# Designing a minibinder for an anti-sigma factor antagonist

A loop leucine marks one edge of this site on an anti-sigma factor antagonist from Acidobacteriota. Beyond it lie helices mixing small, nonpolar and charged side chains, and a loop bearing an arginine.

Target sequence: MRARAMQASVRQSGNATIVDVVGDIDLENSPRLRKTLLEALRQAPRVIVNLQQVGYIDSSGIASLVEGLKESQTRKTRFILFGLSKAAREVFRLTRLIHVFEVYETEEQALAA

Starting binder, 63 residues: SREEAERRKEEIREMFGAVFELIREQLERNGDSEENRERLLELYRYFKREEERLLRRVEEEAR

The predicted pose of the binder on its target:
């Protein structure tokens, strides 16, 4: 089994569900990430996505995060990202995506939000 | 399989559809500036080409 490209695991912290993502996000794994995010959004009032260990994210990965955002707006849940690499943050800034997502640098910040 | 390919394509369309909705919303809010409007349209074209490329890839893999 080749599960190396990306892993997403789920844990609870208070009323938040935290999704820890490790590895690169691309078409091979974006549908799995999407499914994990949507399931978490159905189950918790706060979903926090940890991107600290994500080195690369392509267009399909970005699309899955945007779908998570749109789902959170429909469900009135909080959808929070933290740990974007400096390169990824710059892409989000240049595309204006940084302004539509709730983004923090650390887990402590995301949880306190 | 053909069923799996069609399911994968629908997933791609749904994910990218969310991006197109977001861009439309941003155009409504921030499209007054010619610079912002052109930038958002370039972003739309980029994601549209990416969607088409990925749909094509899934179709080819199903052969």
């Amino acid at each position: 089994m080749r599960a190396r490209a990306m892993q997403a695991s789920v844990r609870q912290s208070g009323n938040a569900t935290i999704v820890d993502v490790v590895g690169d996000i691309d078409l091979e794994n974006s549908p799995r990430l999407r499914k994990t995010l949507l399931e978490a959004l159905r189950q918790a009032p706060r979903v926090i996505v940890n991107l600290q260990q994500v080195g690369y994210i392509d267009s399909s990965g970005i699309a899955s995060l945007v779908e998570g955002l749109k789902e959170s707006q429909t469900r009135k849940t909080r959808f929070i990202l933290f740990g974007l690499s400096k390169a990824a943050r710059e892409v989000f800034r240049l595309t204006r995506l940084i302004h539509v997502f709730e983004v923090y640098e650390t887990e402590e910040q995301a949880l306190a939000a | 399989s053909r069923e799996e390919a069609e399911r994968r394509k629908e997933e791609i369309r749904e994910m990218f559809g969310a991006v197109f909705e977001l861009i439309r919303e941003q155009l409504e809010r921030n499209g007054d500036s010619e610079e912002n409007r052109e930038r958002l349209l370039e972003l739309y074209r980029y994601f549209k080409r990416e969607e088409e490329r990925l749909l094509r890839r899934v179709e080819e893999e199903a052969r």

All structures and binding changes here come from a model's calculations, not from measurements. Each variant mutates the reference, meaning the best binder so far.

## 1. L54E

Q: Binder L54 rests against target L27. What happens when it becomes glutamate?

A: Predicted binding is weaker, and the reference stays. The model cannot place this variant reliably; a charge probably suits the nonpolar leucine poorly.

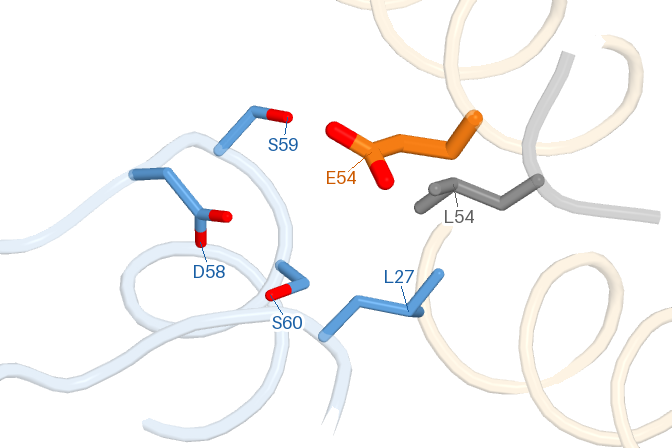
L54E, with the old side chain gray, the new one orange, and target L27, D58, S59 and S60 blue. Dashes in these pictures mark polar contacts in a single prediction; some don't hold up in repeat predictions, and the text doesn't count them.

## 2. L54F

Q: What if phenylalanine takes that same place against target L27?

A: Predicted affinity increases, and L54F joins the reference. The ring keeps the L27 contact and also reaches target S60, suggesting that a larger hydrophobic side chain fills this space better.

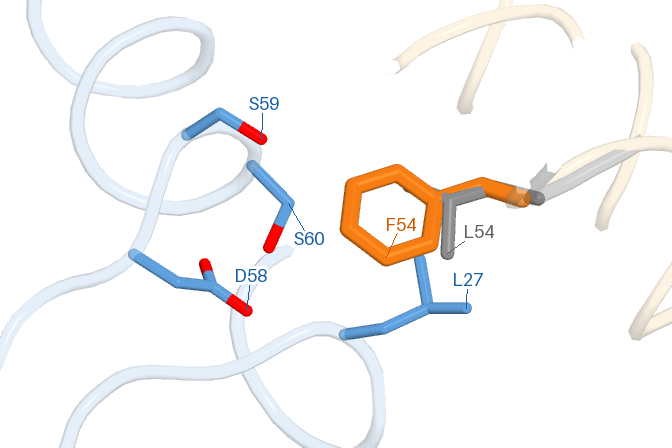
L54F beside target L27, D58, S59 and S60.

## 3. E14Q, V19I, L22I, R57V

Q: Binder E14 forms a salt bridge with target R34, V19 touches target A63 and V66, L22 meets target V66 and V100, and R57 lies against target L27. How do these mutations fare together?

A: The calculation strongly disfavors them, and none is kept. Q14 hydrogen-bonds to R34, I19 and V57 keep their partners, and I22 trades both valines for target K70. Losing that nonpolar packing may matter, but no mutation is isolated.

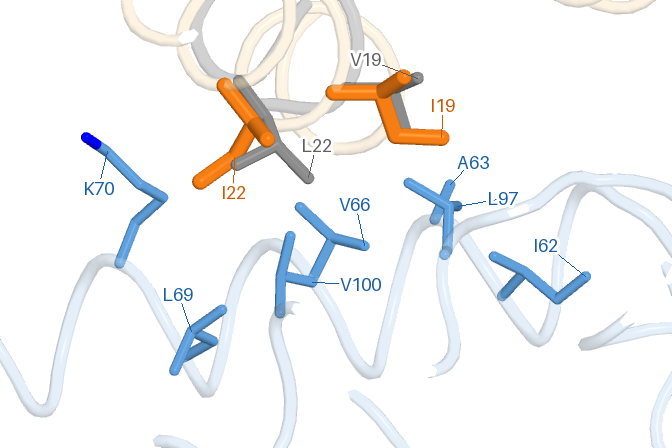
L22I and V19I near target A63, V66, K70 and V100.

## 4. R57K

Q: Binder R57 leans on target L27. Does lysine behave differently?

A: Predicted affinity is about the same, so arginine stays. Lysine only grazes L27, which suggests that this particular contact contributes little.

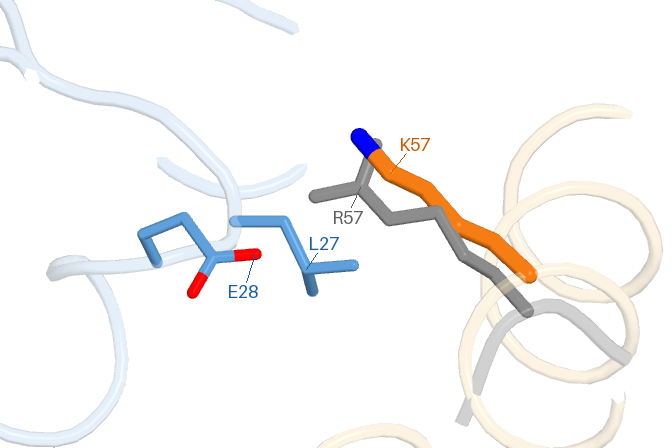
R57K beside target L27 and E28.

## 5. R39H

Q: On the binder's second helix, R39 sits against target R96, another positive residue. What does histidine do here?

A: Predicted binding is much stronger, and R39H is carried forward. H39 touches target T95 and R96 and hydrogen-bonds to the T95 backbone, while binder E35 gains a salt bridge to R96. The shorter, mostly neutral side chain probably relieves repulsion while adding a polar contact.

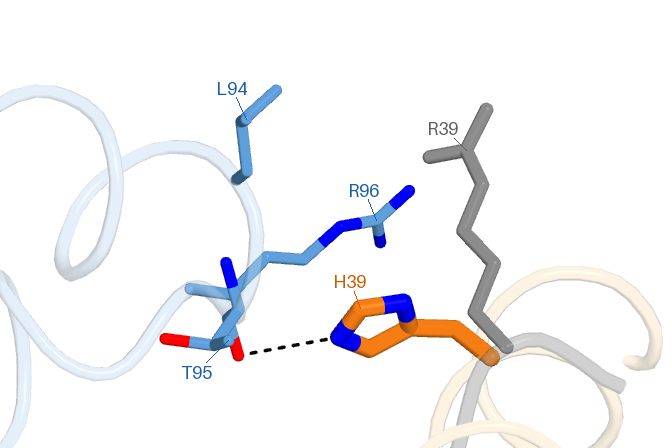
R39H beside target L94, T95 and R96.

## 6. L40Y

Q: Binder L40 has no consistent contact with the target. Does a tyrosine here matter?

A: It comes out ahead in the prediction and enters the reference. Y40 only brushes target R96 and H99, so the contacts do not readily explain the gain.

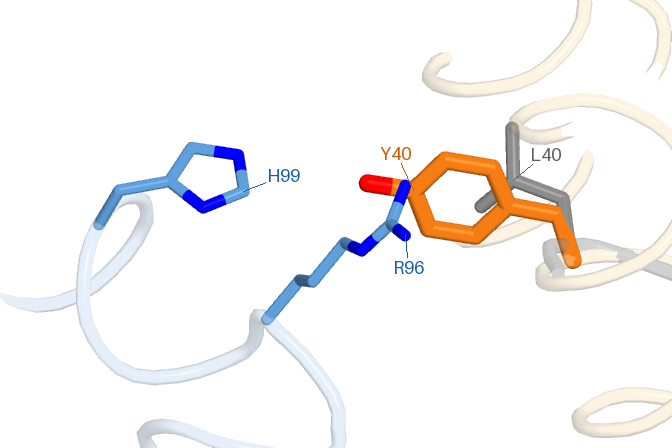
L40Y near target R96 and H99.

## 7. A18V

Q: On the binder's first helix, A18 lies against target V66 and E67. What follows from enlarging it to valine?

A: Predicted affinity decreases sharply, so alanine stays. V18 adds target K70 and binder M15 gains target S60, but binder E14 loses its salt bridge to target R34, and M15 its packing there. The branched side chain may disturb a close fit between helices.

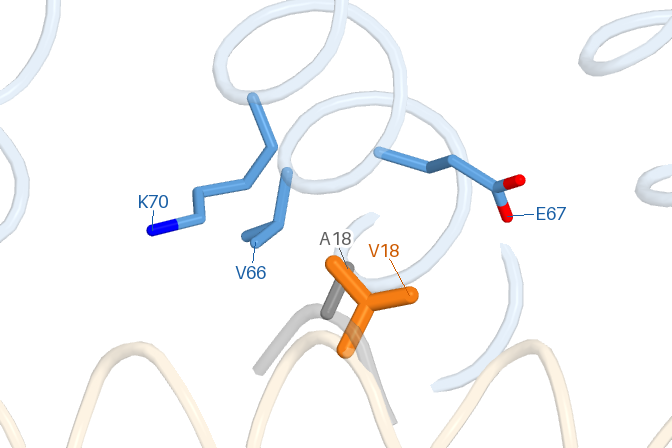
A18V beside target V66, E67 and K70.

## 8. M15F, L22S, Q26E, R57E

Q: Binder M15 contacts target P31, R34, A63 and S64, and L22 meets target V66 and V100. Binder Q26 skims target H99 and V100, and R57 touches target L27. What if all four change?

A: The variant falls far behind in the prediction and is dropped. No reliable binding arrangement emerges. Disrupted packing at positions 15 and 22 is plausible, though the effects cannot be separated.

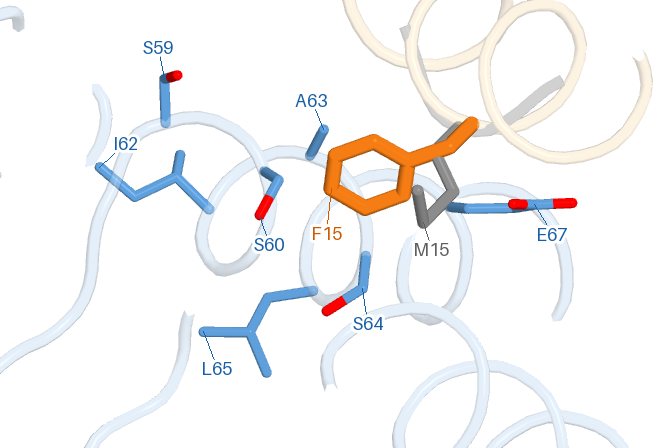
M15F, overlaid on the earlier design's pose, near target S60, A63, S64 and E67.

## 9. M15D

Q: Binder M15 spans target P31, R34, A63 and S64. How does aspartate compare?

A: Predicted binding is much weaker, and methionine remains. D15 forms a salt bridge with R34 and a hydrogen bond with S64, but sits near the negative target E67. These polar bonds apparently cannot repay the repulsion and the loss of methionine's long nonpolar chain.

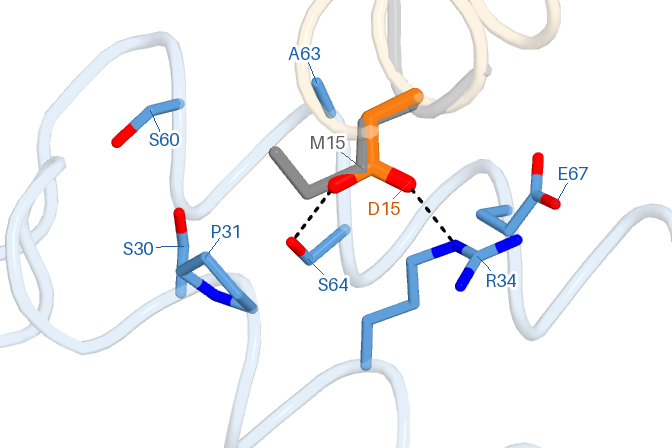
M15D among target P31, R34, A63, S64 and E67.

## 10. E11W, F16I, E21W, F54D

Q: Binder E11 grazes target P31 and R34, and F16 covers target S59, S60 and A63. Binder E21 touches target K70, and F54 meets target L27 and S60. What does redistributing the aromatic rings do?

A: It is expected to reduce affinity greatly and is not kept. The binder shifts, and although both tryptophans make new contacts, I16 has no lasting partner and binder M15 loses target P31, R34 and S64. The added packing probably cannot replace the original fit.

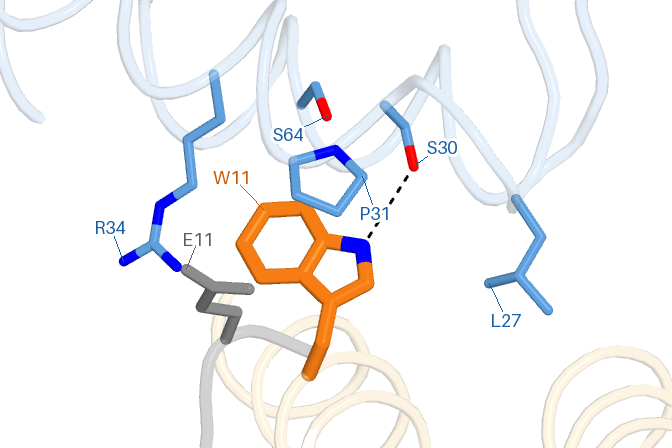
E11W near target S30, P31 and R34.

## 11. V19L

Q: Binder V19 sits on target A63 and V66. What about the slightly longer leucine?

A: The calculation disfavors it, so valine stays. L19 keeps both partners, but binder Y46 loses target S59 and binder F47 loses target I62. Extra bulk on the first helix may nudge the second away.

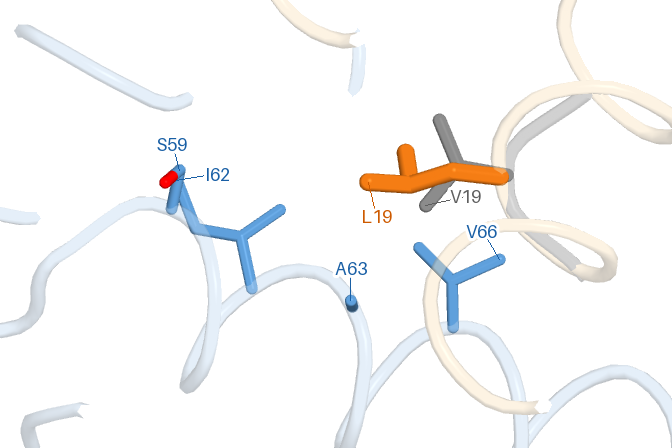
V19L beside target S59, I62, A63 and V66.

## 12. R57Q

Q: What if binder R57, against target L27, becomes neutral glutamine?

A: The prediction is essentially unchanged, as is the reference. Q57 still touches L27, and the positive charge seems dispensable.

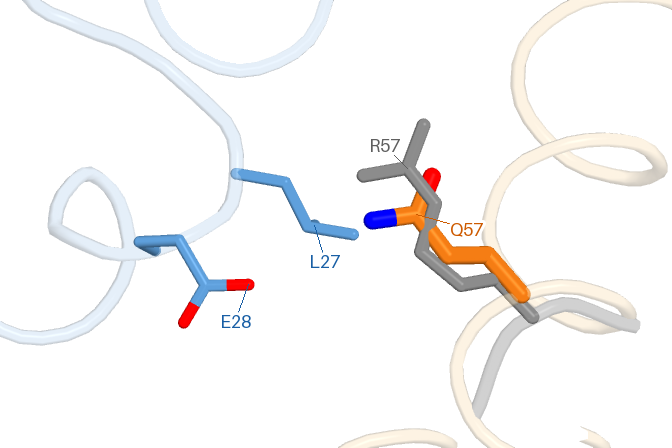
R57Q beside target L27 and E28.

## 13. E11W, V19I, L22F, E35F

Q: Binder E11 lightly touches target P31 and R34, V19 and L22 together cover target A63, V66 and V100, and E35 pairs with target R96. How do bulkier hydrophobic residues fare?

A: Predicted affinity drops steeply, and the reference stands. The model finds no dependable placement. Crowding or removal of the salt bridge could contribute, but the cause is unresolved.

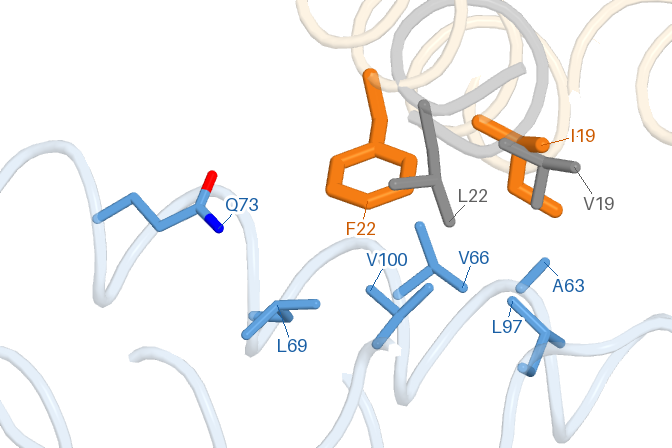
L22F and V19I near target A63, V66, L97 and V100.

## 14. A18R

Q: Binder A18 touches target V66 and the acidic E67. What does arginine bring?

A: The calculation strongly disfavors it, and alanine remains. R18 forms a salt bridge with E67 but leaves V66, and binder M15 loses target A63 and S64. As with valine, a larger residue seems to unsettle its neighbors.

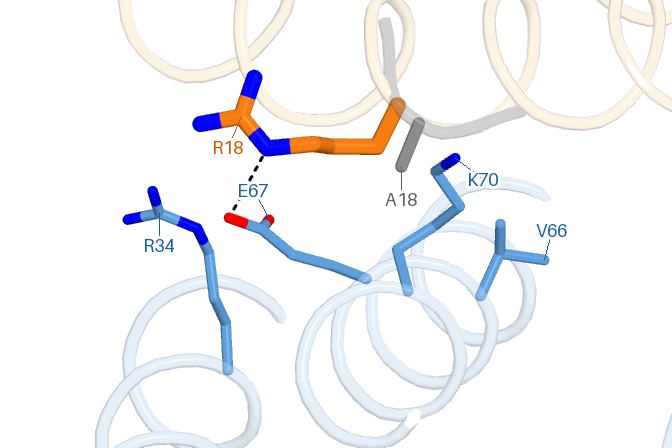
A18R near target R34, V66, E67 and K70.

## 15. I12V, N36Q, L43I, F54S

Q: Binder I12 and F54 both contact target L27, with F54 also reaching target S60. Binder N36 hydrogen-bonds to target R96, and L43 rests on target T95. What is the combined effect?

A: Predicted binding is far weaker, so the set is discarded. V12 scarcely reaches L27, S54 loses S60, and Q36 disengages. Binder H39 trades T95 for a hydrogen bond to R96, and binder E35 loses its salt bridge. These losses probably outweigh new packing by binder I43 and F47.

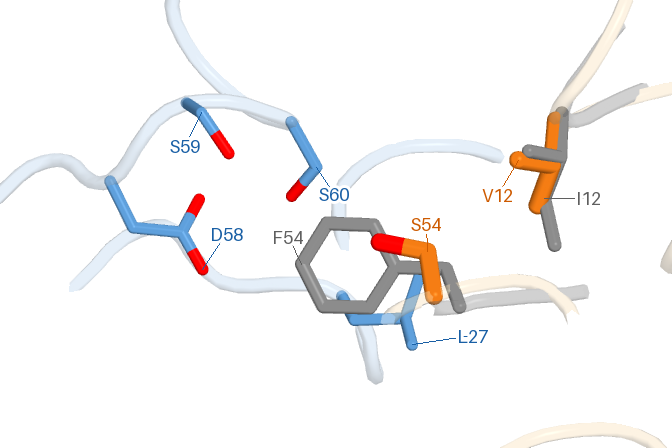
F54S and I12V near target L27, D58, S59 and S60.

## 16. R8H, Q26L, N36D, R57M

Q: Binder R8 just reaches target E28, and Q26 skims target H99 and V100. Binder N36 hydrogen-bonds to target R96, and R57 lies on target L27. How does this combination fare?

A: It is expected to enhance affinity and becomes the reference. H8 touches L27 and hydrogen-bonds to its backbone, L26 settles against V100, D36 forms a salt bridge with R96, and M57 retains L27. Target P31 now meets binder E11 instead of M15. The new pairings are chemically sensible, but none can take individual credit.

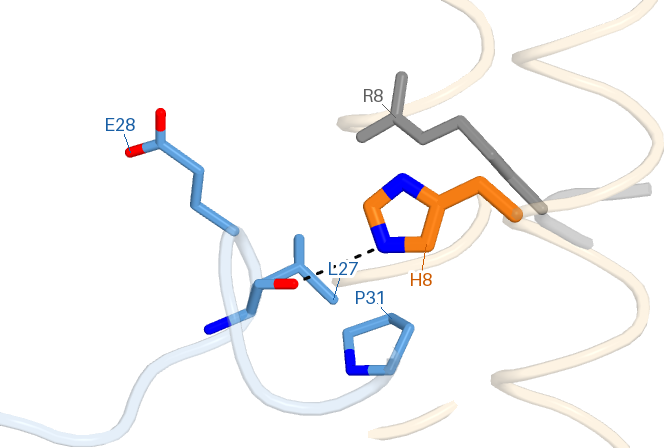
R8H beside target L27, E28 and P31.

## 17. E14S

Q: Binder E14 lies near target E67, which is also negative. What does serine change?

A: Predicted affinity holds about level, so glutamate stays. S14 hydrogen-bonds to target R34 and E67, but such bonds may merely replace those made with water.

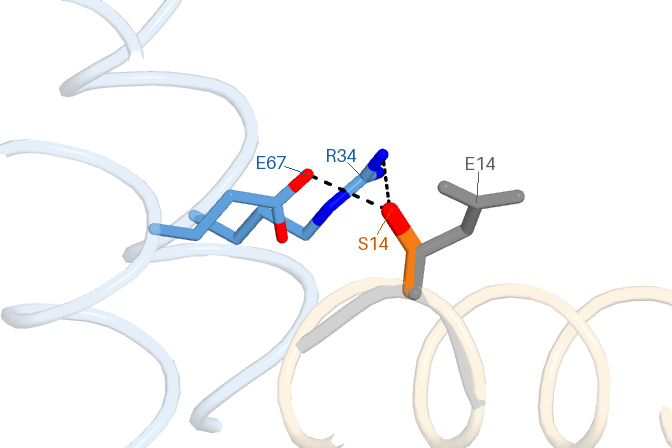
E14S beside target R34 and E67.

## 18. E11A

Q: Binder E11 touches target P31. What if it is trimmed to alanine?

A: The calculation shows no clear preference, and the reference stands. A11 still meets P31, suggesting that the acidic group adds little.

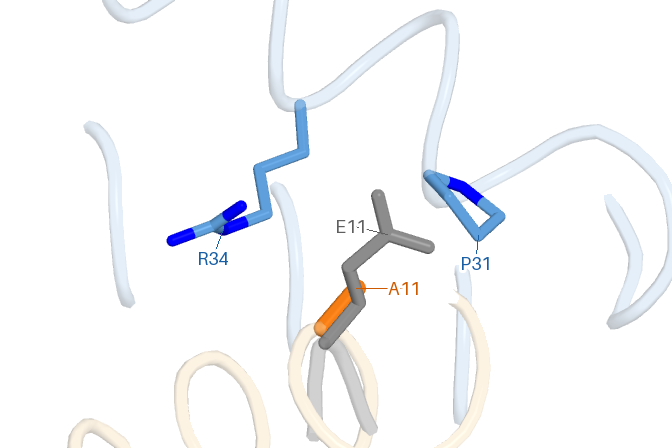
E11A near target P31 and R34.

## 19. L26W

Q: Binder L26 rests on target V100. How does tryptophan compare?

A: It comes out far behind in the prediction, so leucine stays. W26 adds target L97, but binder H39 loses its hydrogen bond to the target T95 backbone. The large ring may disturb that neighboring fit.

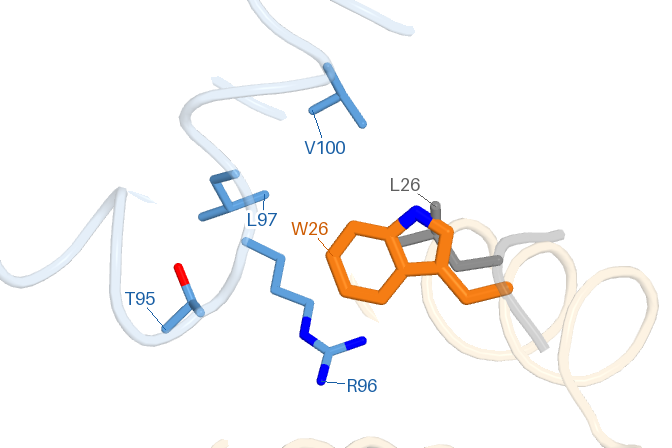
L26W near target T95, R96, L97 and V100.

## What this target wants

The best design is variant 16, which carries R8H, Q26L, N36D, R39H, L40Y, L54F and R57M. Its predicted binding is much stronger than the starting binder's, and its interface is modelled with confidence.

Final sequence: SREEAERHKEEIREMFGAVFELIRELLERNGDSEEDREHYLELYRYFKREEERFLRMVEEEAR

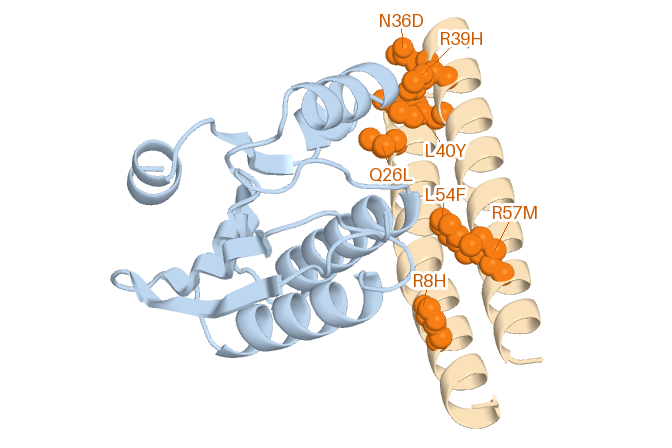
The final complex, with the target pale blue, the binder pale orange, and side chains that differ from the start as orange spheres.

The predictions favor a closely fitted nonpolar face on the binder's first helix: methionine at 15, alanine at 18 and valine at 19, against the target helix bearing A63 and V66. Binder F16, L22 and L26 extend this face, although F16 and L22 are only tested in combinations.

On the second helix, they favor phenylalanine at 54 against target L27 and S60, and histidine at 39 and tyrosine at 40 near target R96. Aspartate at 36 and histidine at 8 have support only as part of a group, while positions 11, 14 and 57 tolerate the single mutations tried.

The calculations argue against arginine at 39, negative charge at 15 or 54, larger residues at 18 or 19, and tryptophan at 26. A new contact tends not to improve predicted binding when it costs neighboring residues their fit.